# Shaping a nanobody against a cupin domain

A valine flanked by histidines marked the centre of this binding site, on a strand of a cupin domain-containing protein from a Chloroflexota bacterium. The binder was a nanobody.

Target sequence: MNEGPRRSSWNDLKTESLLGGTVKRRYVYGKNAMVAQIWLTKGAEVAEHVHEAEQITQVFTGALRLIFRTTGQTHDVRACEVIVIPPNVPHAAVALEDTYESDTFSPRRDDWINGTDAYLRTPKR

Starting nanobody: QVQLQESGGGLVQAGGSLRVSCAASGRTSSSLSIAWFRQAPGKEREFLAAMLSNGSTFYGDSVRGRFTISRDYAKNSVDLQLDGLRPEDTAVYYCAAERGGAISLDGDYILYWGQGTQVTVSS

Predicted structure:
């Protein structure tokens, strides 16, 4: 639907509980971009995955460890810090503390919108 | 629902080549991201390569330079070309898929799988 501006309140958006309740998120998206608010409990793990969307992660409280096995690098992103993850770069994440952070994506995450993001919905066996 | 079928496995001598193919059916309006894995007896499943719905490709470290993932538009498949094969490449090769532009490199988190195709490399 090619409509004009759409205003929303975060308070009106559904908060999804993922990975056995260790990760919660809510998000808003347009045609080309998505912004998410994300809460992770200490020790929460997001399995290594890859997506086309460029990701900008900013941490408001806590600390998030990002793991980039293609380069062997690890980046700890703490409160008031931000990281840019380029398109098509595999990464995993671990919450070092209870963490509140925001992810911005371009293009938007259609797997989130369509509910096909199985790696976030199925606990590790 | 998405159904995946592998083909192209077989027996080949060391140093040889094979091409394995992954055909998808029951596709929805979303594009698929396809990954190839393998599993030898008694070993953990190993990620080999992936092609995202936008065409971007990624390779596991152990196979970089030897295996090539590509789309075959005539067969409407995602293929993995296996070059420089060694006896340790003997395994069942599986394709896996997710709808959309993301896929996990950890197979425990992937929903759609093919039945596998056997590749056997003799010395």
């Amino acid at each position: 639907m090619n409509e004009g501006p759409r205003r929303s309140s975060w308070n009106d958006l559904k908060t999804e509980s993922l990975l056995g309740g260790t990760v919660k998120r809510r998000y808003v998206y347009g045609k080309n971009a998505m912004v998410a608010q994300i809460w992770l409990t200490k020790g929460a793990e997001v399995a290594e995955h890859v997506h086309e969307a460029e990701q900008i992660t900013q941490v408001f409280t806590g600390a998030l460890r990002l793991i980039f096995r293609t380069t062997g690098q690890t980046h700890d992103v703490r409160a008031c810090e931000v990281i840019v993850i380029p398109p098509n770069v595999p990464h995993a994440a671990v919450a070092l503390e209870d963490t509140y952070e925001s992810d911005t994506f371009s293009p938007r995450r259609d797997d989130w919108i369509n509910g096909t993001d199985a790696y976030l919905r199925t606990p590790k066996r | 629902q998405v159904q995946l079928q592998e083909s192209g496995g077989g027996l080949v001598q060391a140093g040889g080549s094979l091409r394995v193919s992954c055909a998808a059916s029951g596709r929805t309006s979303s594009s698929l991201s396809i990954a190839w894995f393998r599993q030898a007896p008694g070993k953990e499943r190993e990620f080999l390569a992936a092609m995202l719905s936008n065409g971007s490709t990624f390779y596991g470290d152990s196979v970089r330079g030897r295996f090539t993932i590509s789309r075959d538009y005539a067969k409407n498949s995602v293929d993995l070309q296996l070059d420089g094969l060694r006896p340790e490449d003997t395994a069942v090769y599986y394709c896996a898929a997710e709808r959309g532009g993301a896929i996990s490199l950890d197979g425990d988190y992937i929903l759609y799988w093919g039945q596998g195709t056997q590749v056997t490399v003799s010395s």

All structures and binding effects here were computed, not measured. Residues are numbered sequentially along each chain, without an antibody numbering scheme.

At the start, the nanobody's CDR3 loop paired its backbone with target E48, V50 and E52, while CDR2 lay against target V50, H51, E52, N88 and P90. Each variant was built from the best design so far, called the parent.

## 1. Positions 101 and 106

With G to L at position 101 and D to K at position 106, predicted affinity came out far behind the parent's. In CDR3, G101 had made a backbone hydrogen bond with target E52, and D106 had grazed target E48 and K124. The variant could not be placed reliably. Leucine may have crowded the backbone pairing, or lysine may have repelled K124. The parent was kept.

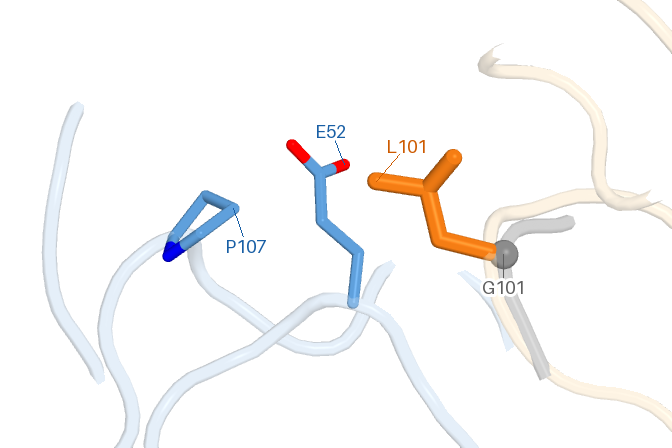
G to L at position 101 with target E52 and P107, showing the old side chain in gray, the new one in orange and target residues in blue. Throughout, dashed lines are the polar contacts of just the one model drawn; the text goes by what most predictions agree on, which may be fewer bonds.

## 2. Positions 53 and 102

After S to R at position 53 and A to Y at position 102, predicted binding was much stronger. In CDR2, S53 had lacked a stable contact, whereas R53 formed salt bridges with target E52 and D110. In CDR3, A102 had touched only target H51. Y102 also reached target D111, D117 and Y119 and hydrogen-bonded to the backbone of A118, although binder R99 stopped resting against target T116.

A positive charge beside acidic residues and a ring filling unused space were both plausible contributors. Both mutations were carried forward.

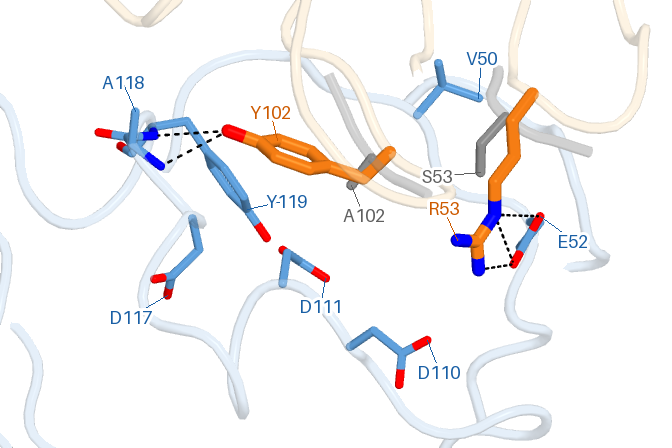
S to R at position 53 and A to Y at position 102, with target residues including E52, D110, D111 and Y119.

## 3. Positions 56 and 108

S to H at position 56, with D to I at position 108, likely made a poorer binder than the parent, by prediction. H56 in CDR2 still touched target N88 but lacked the serine's hydrogen bond. I108 in CDR3 gave up the aspartate's faint contact with the target's tail, P123 to R125. Binder S104 also lost its hydrogen bond to the target E48 backbone. Those missing bonds may explain the decline, and neither mutation was retained.

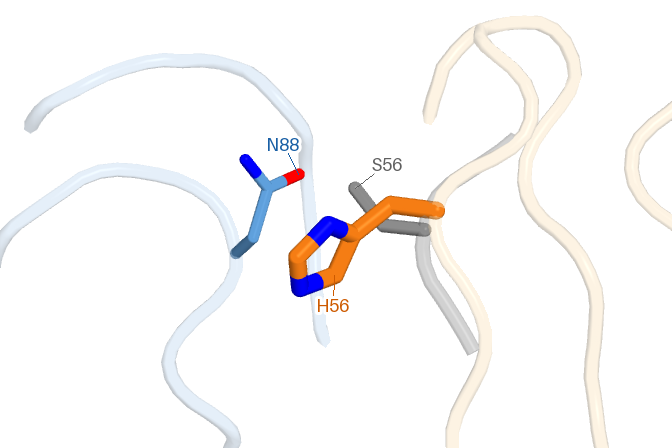
S to H at position 56, with target N88.

## 4. Positions 58 and 108

F to Y at position 58 and D to Q at position 108 shifted predicted binding unfavorably. In CDR2, Y58 kept the phenylalanine's contacts with target V50, N88 and P90 and added a hydrogen bond to the N88 backbone. Q108 replaced a glancing contact with a hydrogen bond to the backbone of target R125. These added bonds did not explain the loss, and the parent stood.

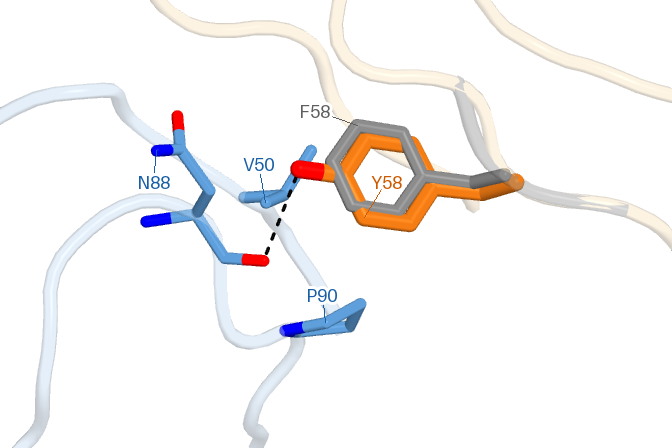
F to Y at position 58, with target V50, N88 and P90.

## 5. Position 58

F to V at position 58 read as a probable gain in predicted affinity. Valine still sat against target V50 and P90 but no longer reached N88, and binder N54 lost a hydrogen bond to that residue. Although contacts alone did not account for the gain, a compact hydrophobic side chain may fit this patch better than a ring. V58 joined the parent.

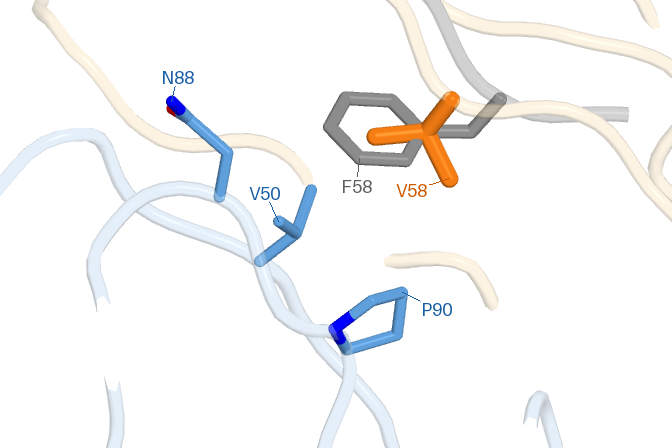
F to V at position 58, with target V50, N88 and P90.

## 6. Positions 107 and 108

With G to A at position 107 and D to G at position 108, the predicted strength of binding grew. Position 107 in CDR3 had no lasting target contact in either form. D108 had only brushed the tail, while G108 made a backbone-to-backbone hydrogen bond with target R125. Binder L52 lost contact with target V50. Glycine's flexibility may have helped the loop meet the tail, though alanine could also have influenced its shape. Both were kept.

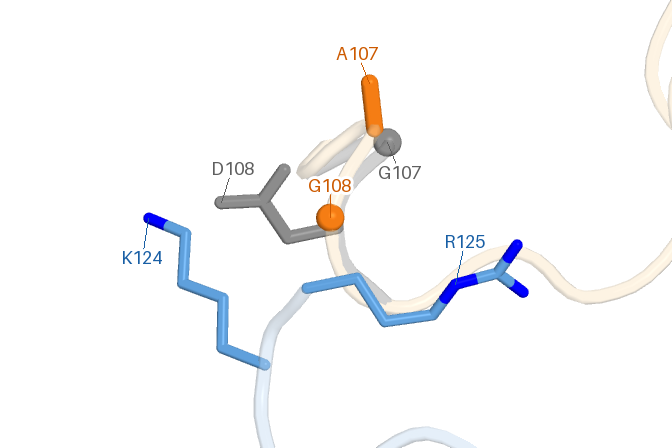
G to A at position 107 and D to G at position 108, with target K124 and R125.

## 7. Positions 28 and 111

For T to D at position 28 with L to T at position 111, computed affinity came out ahead of the parent's. Position 28 in CDR1 made no persistent contact before or after. In CDR3, L111 had leaned on target A118, while T111 only skimmed A118 and R125. The contacts offered no clear reason for the improvement. Both mutations went forward.

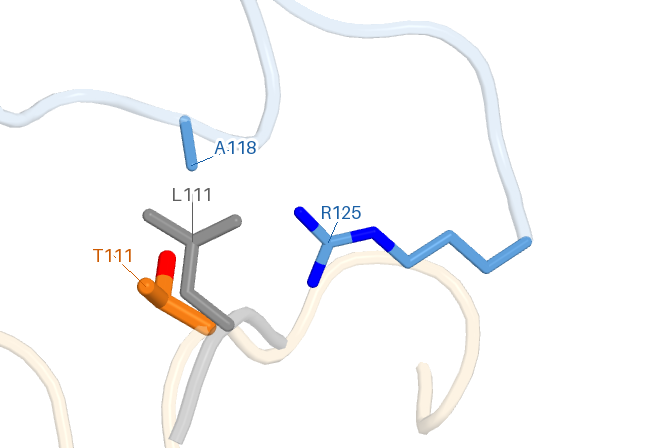
L to T at position 111, with target A118 and R125.

## 8. Positions 108 and 111

After G to I at position 108 and T to D at position 111, predicted binding was weaker. I108 lay against target P123, and its backbone bonded with K124 instead of R125. D111 turned a marginal contact into a salt bridge with target K124, but binder D106 lost its own bridge to that lysine. Binder Y109 moved from target K124 to A118 and P123, and binder I110 lost its backbone bond to R125. The new contacts apparently failed to make up for those displaced, so the parent remained.

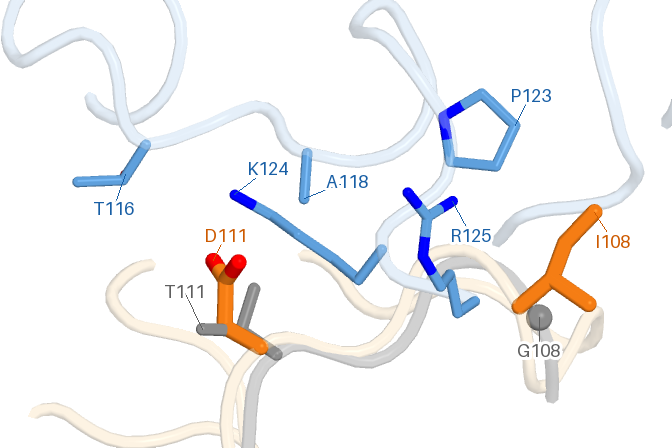
G to I at position 108 and T to D at position 111, with target residues including P123, K124 and R125.

## 9. Positions 56 and 105

S to D at position 56, with L to K at position 105, was modelled as likely a far poorer binder. S56 had hydrogen-bonded to target N88. L105 in CDR3 had paired its backbone with target E48 and nestled against E48, H49, V50 and P90. No dependable binding arrangement emerged for the variant. Putting a charge on that partly hydrophobic patch may have been costly, though D56 could share the blame. Both were discarded.

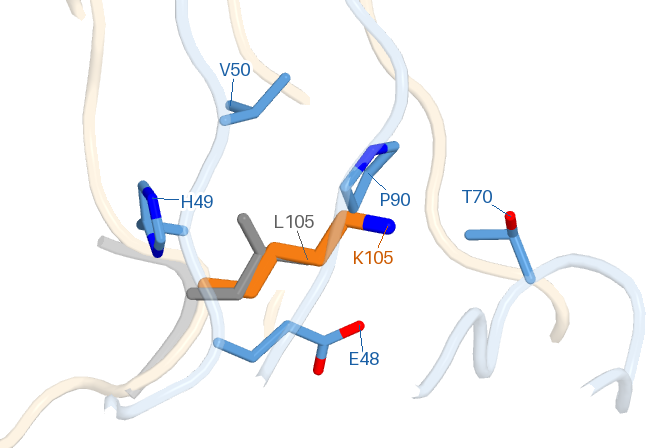
L to K at position 105, laid onto the parent's pose, with target E48, H49, V50, T70 and P90.

## 10. Positions 56 and 105

S to R at position 56 and L to P at position 105 shifted predicted binding sharply for the worse. R56 touched target N88 without the serine's hydrogen bond. P105 stayed against target E48 and H49 but lost V50, P90 and the backbone bond to E48, consistent with proline's lack of an amide hydrogen. Binder L52 gained contact with target N88, while V58 left V50. The hydrophobic cluster seemed to have loosened, and the parent was retained.

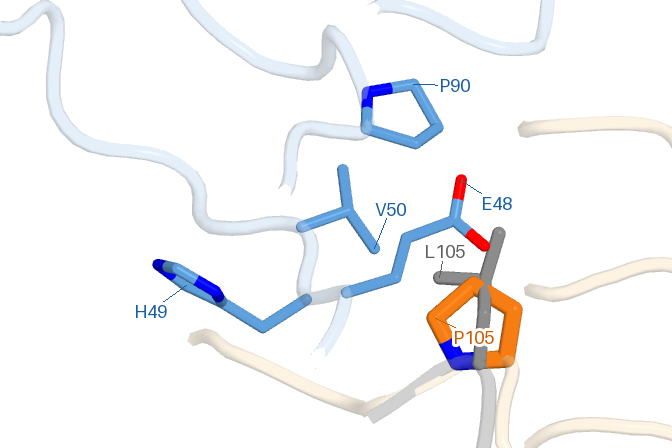
L to P at position 105, with target E48, H49, V50 and P90.

## 11. Position 59

Y to R at position 59 probably made no real difference to predicted affinity. Either side chain at this CDR2 position only grazed target T70, suggesting a peripheral role. The parent kept its tyrosine.

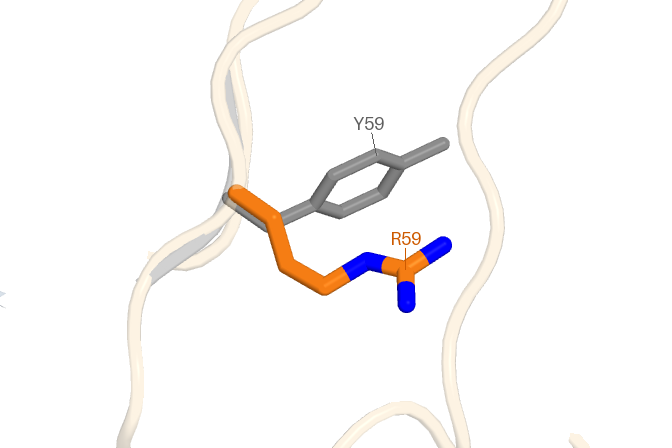
Y to R at position 59, with no target residue close enough to be drawn.

## 12. Positions 105 and 109

With L to T at position 105 and Y to S at position 109, the predicted strength of binding shrank. T105 kept the backbone pairing and added hydrogen bonds to target E48, but lost H49, V50 and P90. In CDR3, S109 retained target Y119 but lost the tyrosine's contacts with A47 and K124. Binder D106 gained contact with target A47, while G108 and I110 lost their bonds to R125. Extra polar bonds apparently could not replace the lost packing and hold on the tail. Neither mutation was kept.

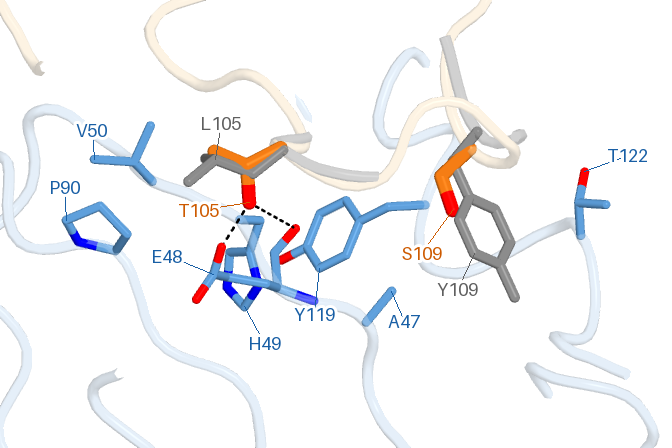
L to T at position 105 and Y to S at position 109, with target residues including A47, E48, V50, P90 and Y119.

## 13. Positions 52 and 110

With L to F at position 52 and I to L at position 110, predicted affinity fell far behind the parent's. In CDR2, F52 kept the leucine's contacts with target V50, H51 and E52 and added N88, while binder N54 gained a hydrogen bond to E52. In CDR3, L110 lost the isoleucine's backbone bond to target R125. Crowding by the ring or a looser tail might be responsible, but the contacts hardly explained so large a drop. The parent stood.

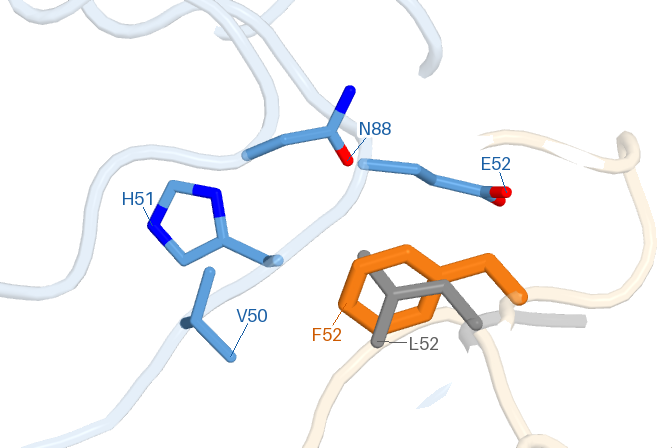
L to F at position 52, with target V50, H51, E52 and N88.

## 14. Position 103

After I to L at position 103, predicted binding was weaker. Both residues made the same CDR3 backbone bond with target V50, leaving no explanation in the contacts. Isoleucine's β-branched side chain may better support the extended shape needed for strand pairing. I103 stayed.

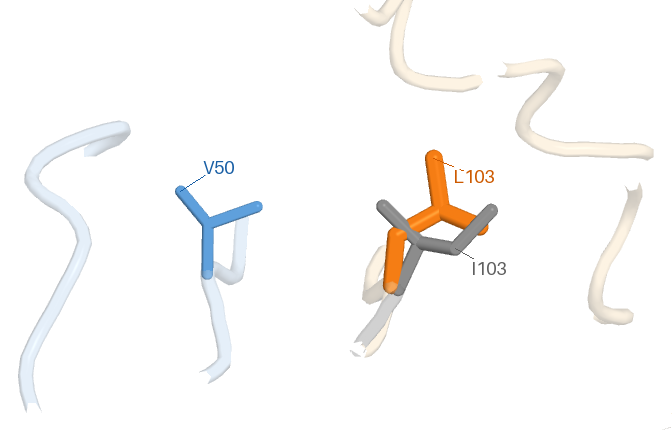
I to L at position 103, with target V50.

## 15. Positions 102 and 109

Y to K at position 102, with Y to F at position 109, was predicted to be a much poorer binder. K102 retained target H51, D111, Y119 and the bond to the T116 backbone, but lost packing against T116 and D117 and the bond to A118. F109 kept target A47 and Y119 while trading K124 for P123. Binder R99 lost its backbone bond to target T116. Lysine probably filled this acid-lined space less well than tyrosine, though F109 may also have contributed. Both were rejected.

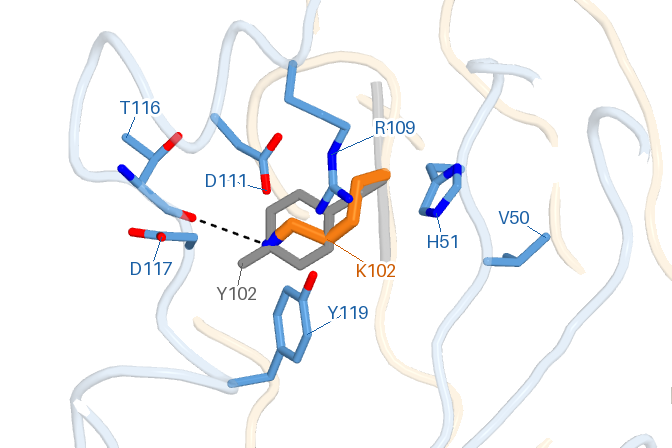
Y to K at position 102, with target residues including H51, D111, T116, D117 and Y119.

## What this target wants

The best design overall was variant 7, predicted to bind far better than the start, with a confidently modelled interface. It carried D28, R53, V58, Y102, A107, G108 and T111.

Final nanobody: QVQLQESGGGLVQAGGSLRVSCAASGRDSSSLSIAWFRQAPGKEREFLAAMLRNGSTVYGDSVRGRFTISRDYAKNSVDLQLDGLRPEDTAVYYCAAERGGYISLDAGYITYWGQGTQVTVSS

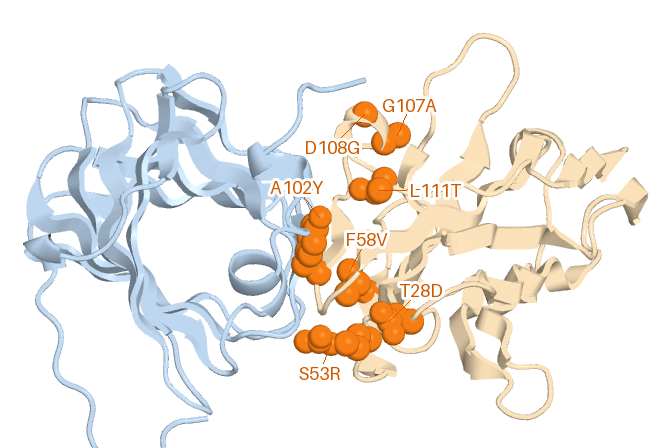
The final complex, with the target in pale blue, the binder in pale orange and side chains that differ from the start as orange spheres.

The predictions favored a CDR3 whose G101, I103 and L105 paired backbones with target E52, V50 and E48. Around target V50 and P90, they favored aliphatic side chains at binder positions 52, 58 and 105, with a small hydrogen-bonding serine at 56 facing target N88. On the acidic side, they favored arginine at 53 against target E52 and D110, and tyrosine at 102 between target H51 and Y119. Binder D106, G108, Y109 and I110 held the target's tail through a salt bridge, packing and backbone bonds.

The predictions argued against rings at 52 or 58, leucine at 103, polar residues or proline at 105, and bulk at 56, 101 or 108. Only the phenylalanine-to-valine change at 58 and the changes at 59 and 103 were tested alone, so the other preferences remained tentative.